# Loop substitutions in a nanobody against dihydroneopterin aldolase

The starting design was a 126-residue nanobody, modelled with all three CDR loops against a mostly helical face of dihydroneopterin aldolase from *Candidatus* Kinetoplastibacterium. All structures and outcomes described here were predicted by computer, not measured in an assay.

Target sequence: MKFSRKILIHDLIIESSVGILEREINNKQQIKIAAILKLESSDTNIDDIKHVLDYRQVVEIITKITTSKHFGLIETLSYNISDELMNTFPEIISLKMTITKFNVFSNCKNISIEEKYYR

Starting nanobody: QVQLVESGGGLVQAGGSLRLSCAASGNISDFLRAGWYRQTPGSQRELVATILILTDGGAGNTNYVDSVKGRFTISGDNAKNTVYLQMSSLKPEDTAVYYCNLREAGYPSDSKYLYWGQGTQVTVSS

Here is the predicted structure of the unmutated complex.
Amino acid sequence: MKFSRKILIHDLIIESSVGILEREINNKQQIKIAAILKLESSDTNIDDIKHVLDYRQVVEIITKITTSKHFGLIETLSYNISDELMNTFPEIISLKMTITKFNVFSNCKNISIEEKYYR
Amino acid sequence: QVQLVESGGGLVQAGGSLRLSCAASGNISDFLRAGWYRQTPGSQRELVATILILTDGGAGNTNYVDSVKGRFTISGDNAKNTVYLQMSSLKPEDTAVYYCNLREAGYPSDSKYLYWGQGTQVTVSS
């Protein structure tokens, strides 16, 4: 039986160094990262981690890149994460990355960017 | 900065095996990826294998060039700060200088933040 799989990484909360504003340059803030990985179609179901994309490695990549250095733009962070994921896992046919900053404005709960990456 | 030293190369008969080691002067879990490349005179370095380095010490996703699949295995040991390439069923066309590298997180995959060793010669006689 053929099937398609998505992996949804919901709401990773990571304390990170991001932003171009003076208050952001030397102060970490929490951001929220979500990713939707659309995988190649499959007809094989084997109960062994070696036969599936290991989402623990997806979370490792997201976390390690997000905490690696200061990113001025969350768009740059999104691109770097997505580039690594697409290169690491050839079975990803498309990837949607959403990154949210909180408390950017006093009258706005949060600001998100959402980018979709294709092969 | 990190320094990488390859070892384990040498002369081996076709069909034989070698295990290459890449000892790092620093903590390899601080890096995103490790890799092995090889080069023959007059050619560019070519990818042999890469491995994702997991912070918790497990081996991550691996990738191999088609010509070595099933014969070569890349692995890492975070406790020893060492990356390995187990080579089996060696062929004369595997003769090359083998280099290991480490790549930092936070930069695109073609980034200048690759660290290279000095290389170790592998020679496979027919």

Residues were numbered sequentially along each chain, not by an antibody scheme. The backbones of binder Ser29, Phe31 and Ile53 hydrogen-bonded to target Lys64, while binder Arg33 and Arg103 formed salt bridges with target Glu84. CDR2 lay along the target's Gln57, Glu60 and Ile61, and CDR3 reached its Lys69 and Asn80. Each candidate was compared with its parent, the best design up to that point.

## Substitution to Asp33, Val54 and Ala107

Aspartate in place of Arg33, valine in place of Leu54 and alanine in place of Tyr107 sharply reduced predicted binding. The candidate could not be placed reliably. Arg33 had paired with target Glu84, which an aspartate might repel, but the smaller side chains may also have given up packing against target Glu60 and Lys69.

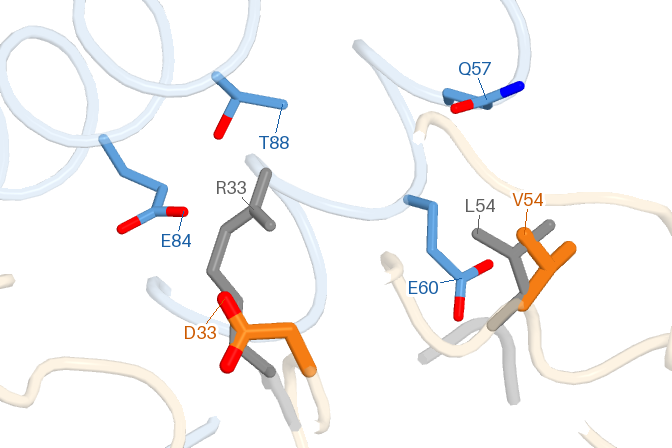
Aspartate in place of Arg33 and valine in place of Leu54, old side chains gray and new orange, with target Gln57, Glu60, Glu84 and Thr88 in blue. Only one of the repeated predictions is pictured each time, with dashes for its possible hydrogen bonds; the text follows the consensus of the predictions, so the two can differ.

## Substitution to Asp31 and Phe59

With aspartate in place of Phe31 and phenylalanine in place of Ala59, the candidate ranked far worse. No dependable complex emerged. The parent's contacts offered little explanation, since Phe31 had bonded to target Lys64 through its backbone and Ala59 had only grazed target Gln57.

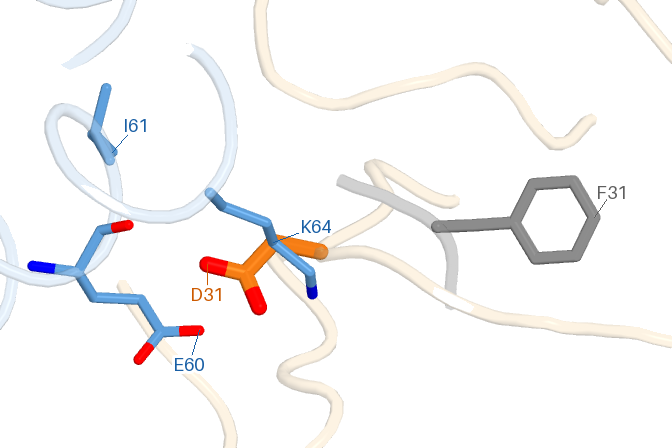
Aspartate in place of Phe31, overlaid on the parent's pose, with target Glu60, Ile61 and Lys64.

## Substitution to Ile55 and Ala106

Predicted affinity fell with isoleucine in place of Thr55 and alanine in place of Gly106. In CDR2, Ile55 kept the backbone bond to target Glu60 but lacked the hydroxyl for the second hydrogen bond, a plausible cost. In CDR3, position 106 switched its backbone bond from target Asn80 to Ser68.

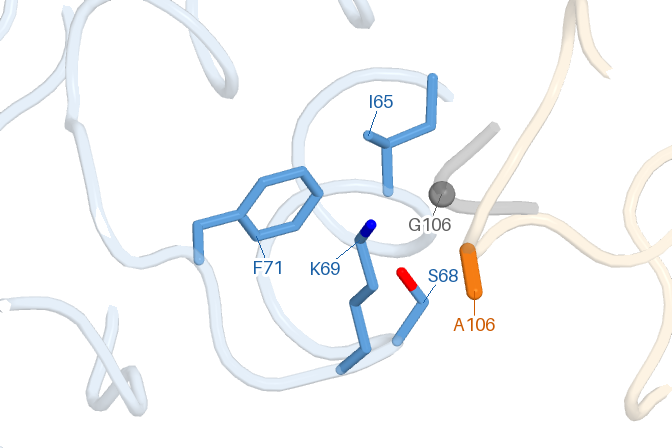
Alanine in place of Gly106, with target Ile65, Ser68, Lys69 and Phe71.

## Substitution to Phe107 and Glu108

Phenylalanine in place of Tyr107 and glutamate in place of Pro108 left predicted binding essentially unchanged. The new ring rested against target Phe71 and Thr76 as well as Lys69, but binder Gly106 lost its bond to target Asn80, perhaps cancelling the gain. The parent was retained.

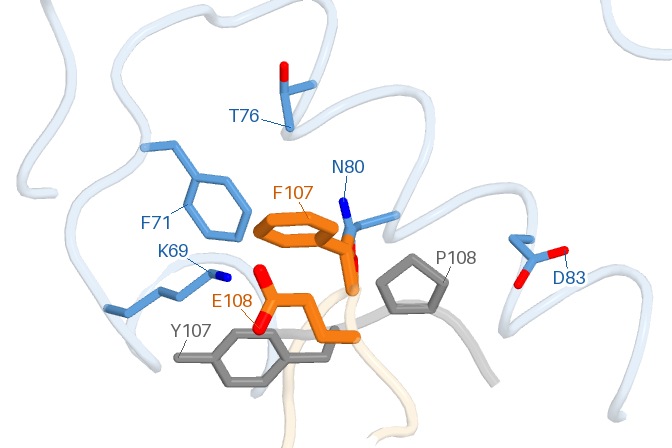
Phenylalanine in place of Tyr107 and glutamate in place of Pro108, with target Lys69, Phe71, Thr76, Asn80 and Asp83.

## Substitution to Phe55, Leu106 and Thr107

Phenylalanine in place of Thr55, leucine in place of Gly106 and threonine in place of Tyr107 made binding much less likely, by the model. No credible pose was found. Losing the hydroxyl at target Glu60, adding bulk at 106 or removing the ring against target Lys69 could each have contributed.

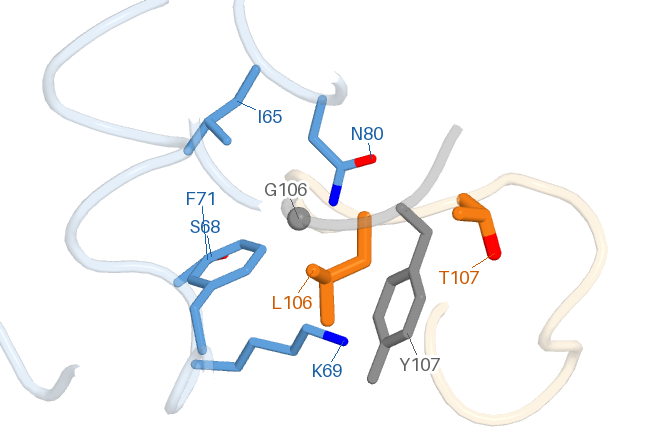
Leucine in place of Gly106 and threonine in place of Tyr107, with target Ile65, Ser68, Lys69, Phe71 and Asn80.

## Substitution to Gly32 and Gly55

Glycine in place of both Leu32 and Thr55 was predicted to weaken binding. In CDR1, Leu32 had nestled against target Lys64, Ile65 and Glu84, while Thr55 had bonded twice to target Glu60. The glycines kept only glancing contact. Binder Leu52, Asn61 and Ala105 also lost interactions, suggesting a wider loosening.

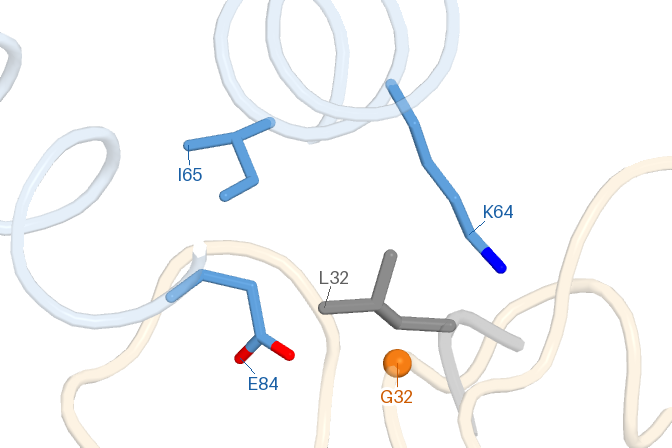
Glycine in place of Leu32, with target Lys64, Ile65 and Glu84.

## Substitution to Asp31, Tyr33 and His106

A candidate carrying aspartate in place of Phe31, tyrosine in place of Arg33 and histidine in place of Gly106 ranked far worse. Its orientation on the target was uncertain. Neutral tyrosine could not preserve the salt bridge to target Glu84, although Asp31 had also featured in an earlier steep decline.

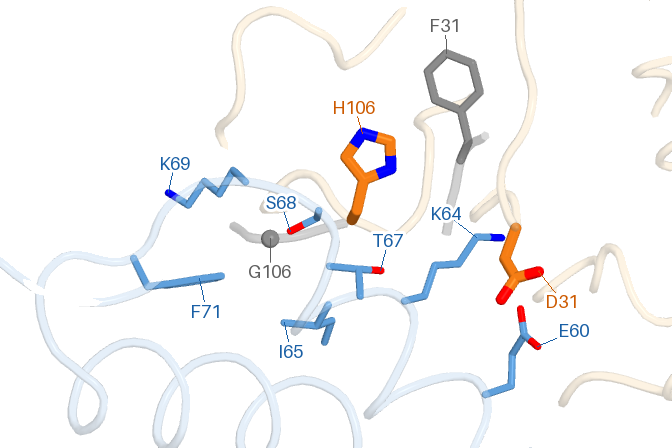
Histidine in place of Gly106 and aspartate in place of Phe31, overlaid on the parent's pose, with target residues including Lys64, Ser68 and Lys69.

## Substitution to Lys104 and Ala106

Lysine in place of Glu104 and alanine in place of Gly106 improved predicted binding, giving a new parent. Ala106 traded glycine's backbone bond for packing against target Ile65 and Asn80. Lys104 merely brushed target Lys64 and Ser68, where glutamate had made no lasting contact. Binder Leu32 gained target Ile61, binder Tyr113 replaced Tyr107 against target Lys69, and binder Ala105 lost its packing. CDR3 appeared to have resettled, though neither substitution could be credited alone.

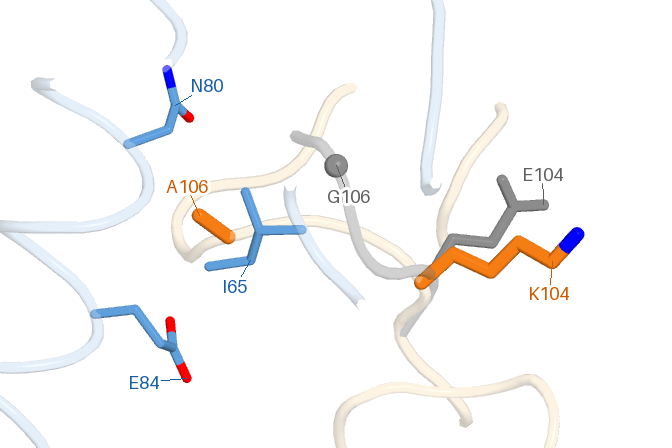
Alanine in place of Gly106 and lysine in place of Glu104, with the old binder overlaid on the new pose beside target Ile65, Asn80 and Glu84.

## Substitution to Ser55, Arg107 and Ser108

Predicted affinity rose with serine in place of Thr55, arginine in place of Tyr107 and serine in place of Pro108, and all three were carried forward. Where tyrosine had skimmed target Asp83, Arg107 formed a salt bridge, adding a hydrogen bond to target Asn87 and a backbone bond to target Glu84. Its long, positive side chain probably suited this acidic patch. Ser55 preserved both bonds to target Glu60, and Ser108 scarcely reached target Asn80.

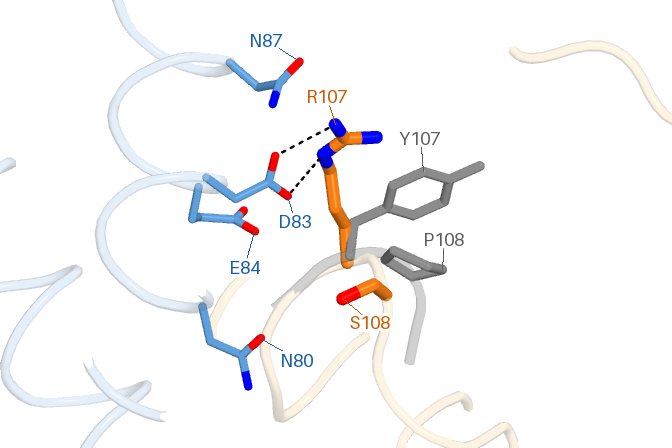
Arginine in place of Tyr107 and serine in place of Pro108, with target Asn80, Asp83, Glu84 and Asn87.

## Substitution to Tyr31 and Asp54

Tyrosine in place of Phe31 and aspartate in place of Leu54 greatly reduced predicted binding. Tyr31 kept the backbone bond to target Lys64, but Asp54 surrendered leucine's packing against target Glu60, and binder Asn61 lost its bond to target Gln57. Repulsion between the two carboxylates was a likely contributor.

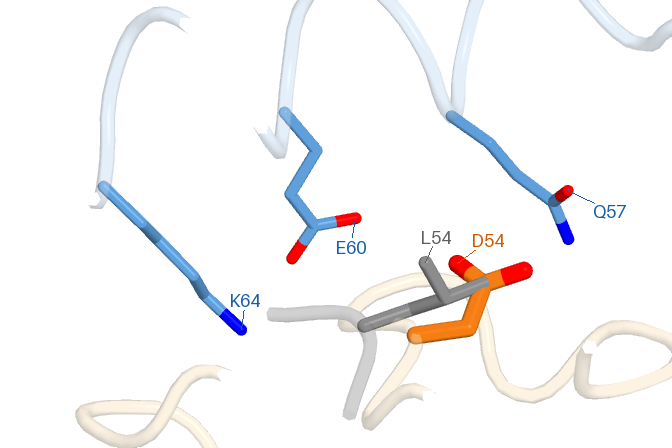
Aspartate in place of Leu54, with target Gln57, Glu60 and Lys64.

## Substitution to Pro33, Leu53 and Ile54

Given proline in place of Arg33, leucine in place of Ile53 and isoleucine in place of Leu54, the nanobody ranked far worse. Its pose was too uncertain to interpret. Proline could not reproduce arginine's bonds to target Glu84 and Thr88, though the milder CDR2 substitutions may also have mattered.

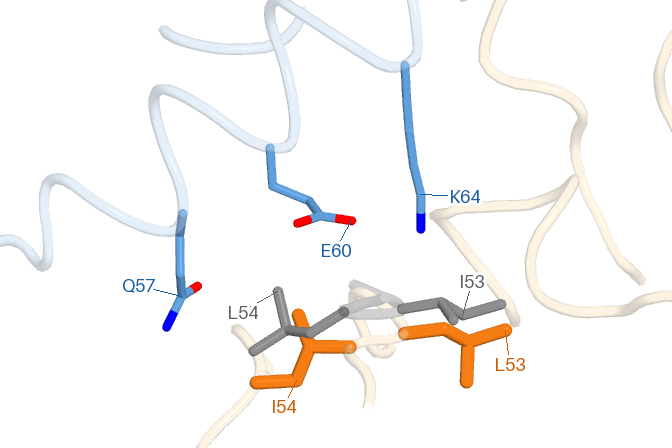
Isoleucine in place of Leu54 and leucine in place of Ile53, overlaid on the parent's pose, with target Gln57, Glu60 and Lys64.

## Substitution to Ile52 and Lys107

Predicted affinity fell steeply with isoleucine in place of Leu52 and lysine in place of Arg107. Lys107 kept none of arginine's bonds, making only a backbone bond to target Lys69, and binder Ala106 and Tyr113 lost their packing. Charge alone may not have replaced arginine's forked, hydrogen-bonding tip. However, position 52 also shifted, exchanging target Gln57 for Thr88.

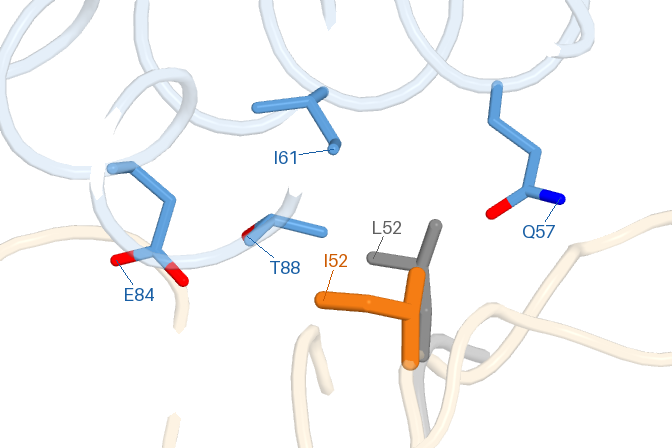
Isoleucine in place of Leu52, with target Gln57, Ile61, Glu84 and Thr88.

## Substitution to Met54 and Ser105

Methionine in place of Leu54 and serine in place of Ala105 were predicted to strengthen binding, and this candidate became the parent. The longer, flexible methionine lay along target Arg56 and Gln57 in addition to Glu60. Serine's hydroxyl turned a faint contact with target Ser68 into a hydrogen bond. Either or both could have explained the gain.

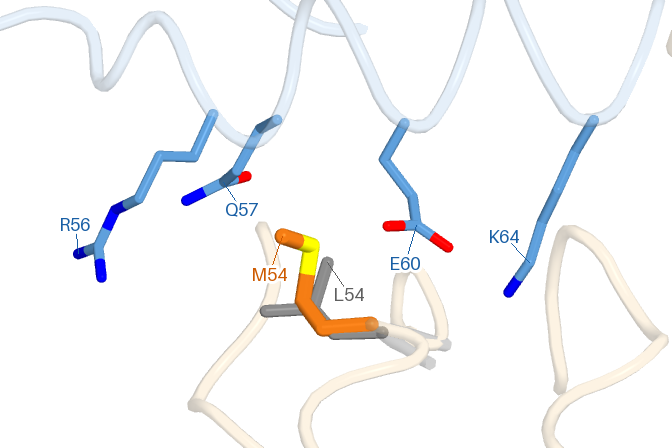
Methionine in place of Leu54, with target Arg56, Gln57, Glu60 and Lys64.

## Substitution to Gln55, Gly103 and His113

With glutamine in place of Ser55, glycine in place of Arg103 and histidine in place of Tyr113, the model judged binding far less likely. His113 still met target Lys69, but Gly103 forfeited a salt bridge to target Glu84, and Gln55 held target Glu60 only through its backbone. Both losses probably counted, and binder Asn61, Ser105 and Ala106 also shed contacts.

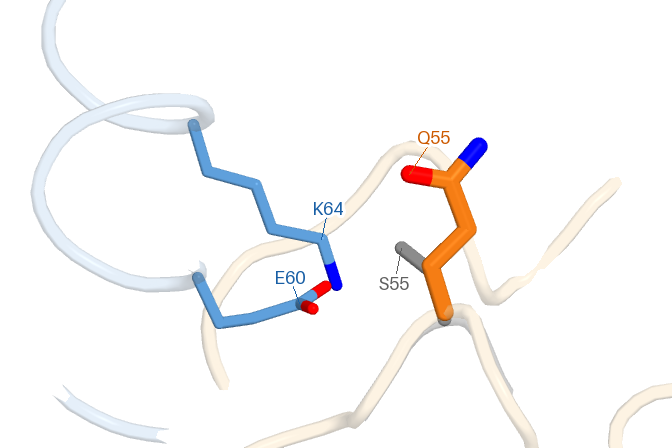
Glutamine in place of Ser55, with target Glu60 and Lys64.

## Substitution to Thr55 and Thr56

Threonine in place of both Ser55 and Asp56 ranked about level with the parent, which was kept. Thr55 made the same two bonds to target Glu60, suggesting that either small hydroxyl residue served. Position 56 gave up only a marginal contact with target Arg56.

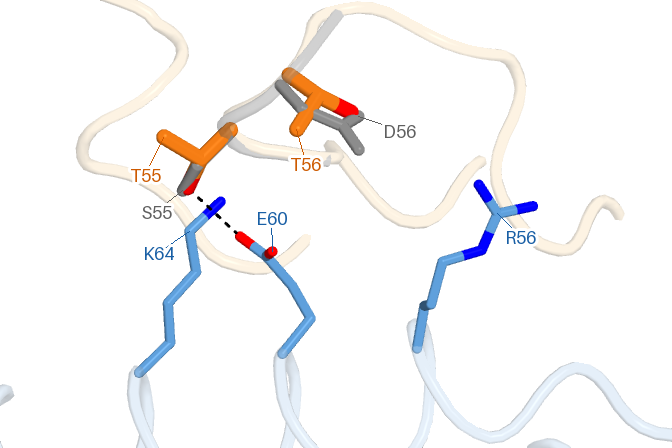
Threonine in place of Ser55 and Asp56, with target Arg56, Glu60 and Lys64.

## The resulting design and the target's preferences

The best design carried Met54, Ser55, Lys104, Ser105, Ala106, Arg107 and Ser108. It ranked far better than the start, and its interface was predicted with confidence.

Final nanobody: QVQLVESGGGLVQAGGSLRLSCAASGNISDFLRAGWYRQTPGSQRELVATILIMSDGGAGNTNYVDSVKGRFTISGDNAKNTVYLQMSSLKPEDTAVYYCNLRKSARSSDSKYLYWGQGTQVTVSS

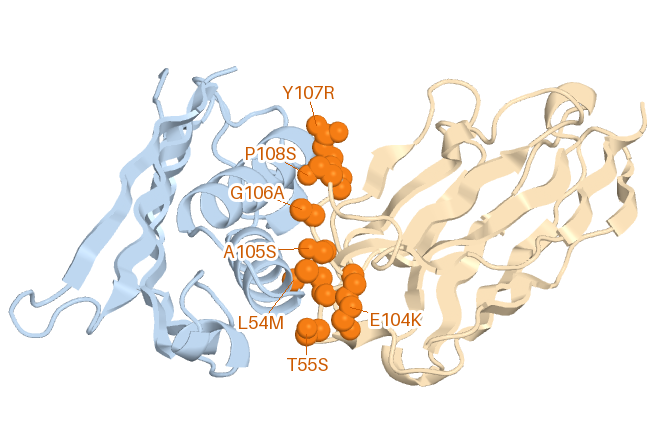
The final complex, target pale blue and binder pale orange, with side chains that differ from the start as orange spheres.

Because substitutions always came in groups, preferences at single positions remained inferences. The predictions favored binder arginines at 33 and 103, facing target Glu84, and at 107, facing target Asp83. They also favored hydrophobic packing from binder Leu32, Leu52 and Met54, serine or threonine at 55 for target Glu60, and intact backbone bonds around target Lys64. Small residues suited CDR3, with Ser105 bonding to target Ser68 and Ala106 fitting against target Ile65 and Asn80. The predictions argued against acidic side chains at binder positions 31, 33 or 54, glycine at 32, loss of the hydroxyl at 55, and replacement of any of the three arginines, even by lysine at 107.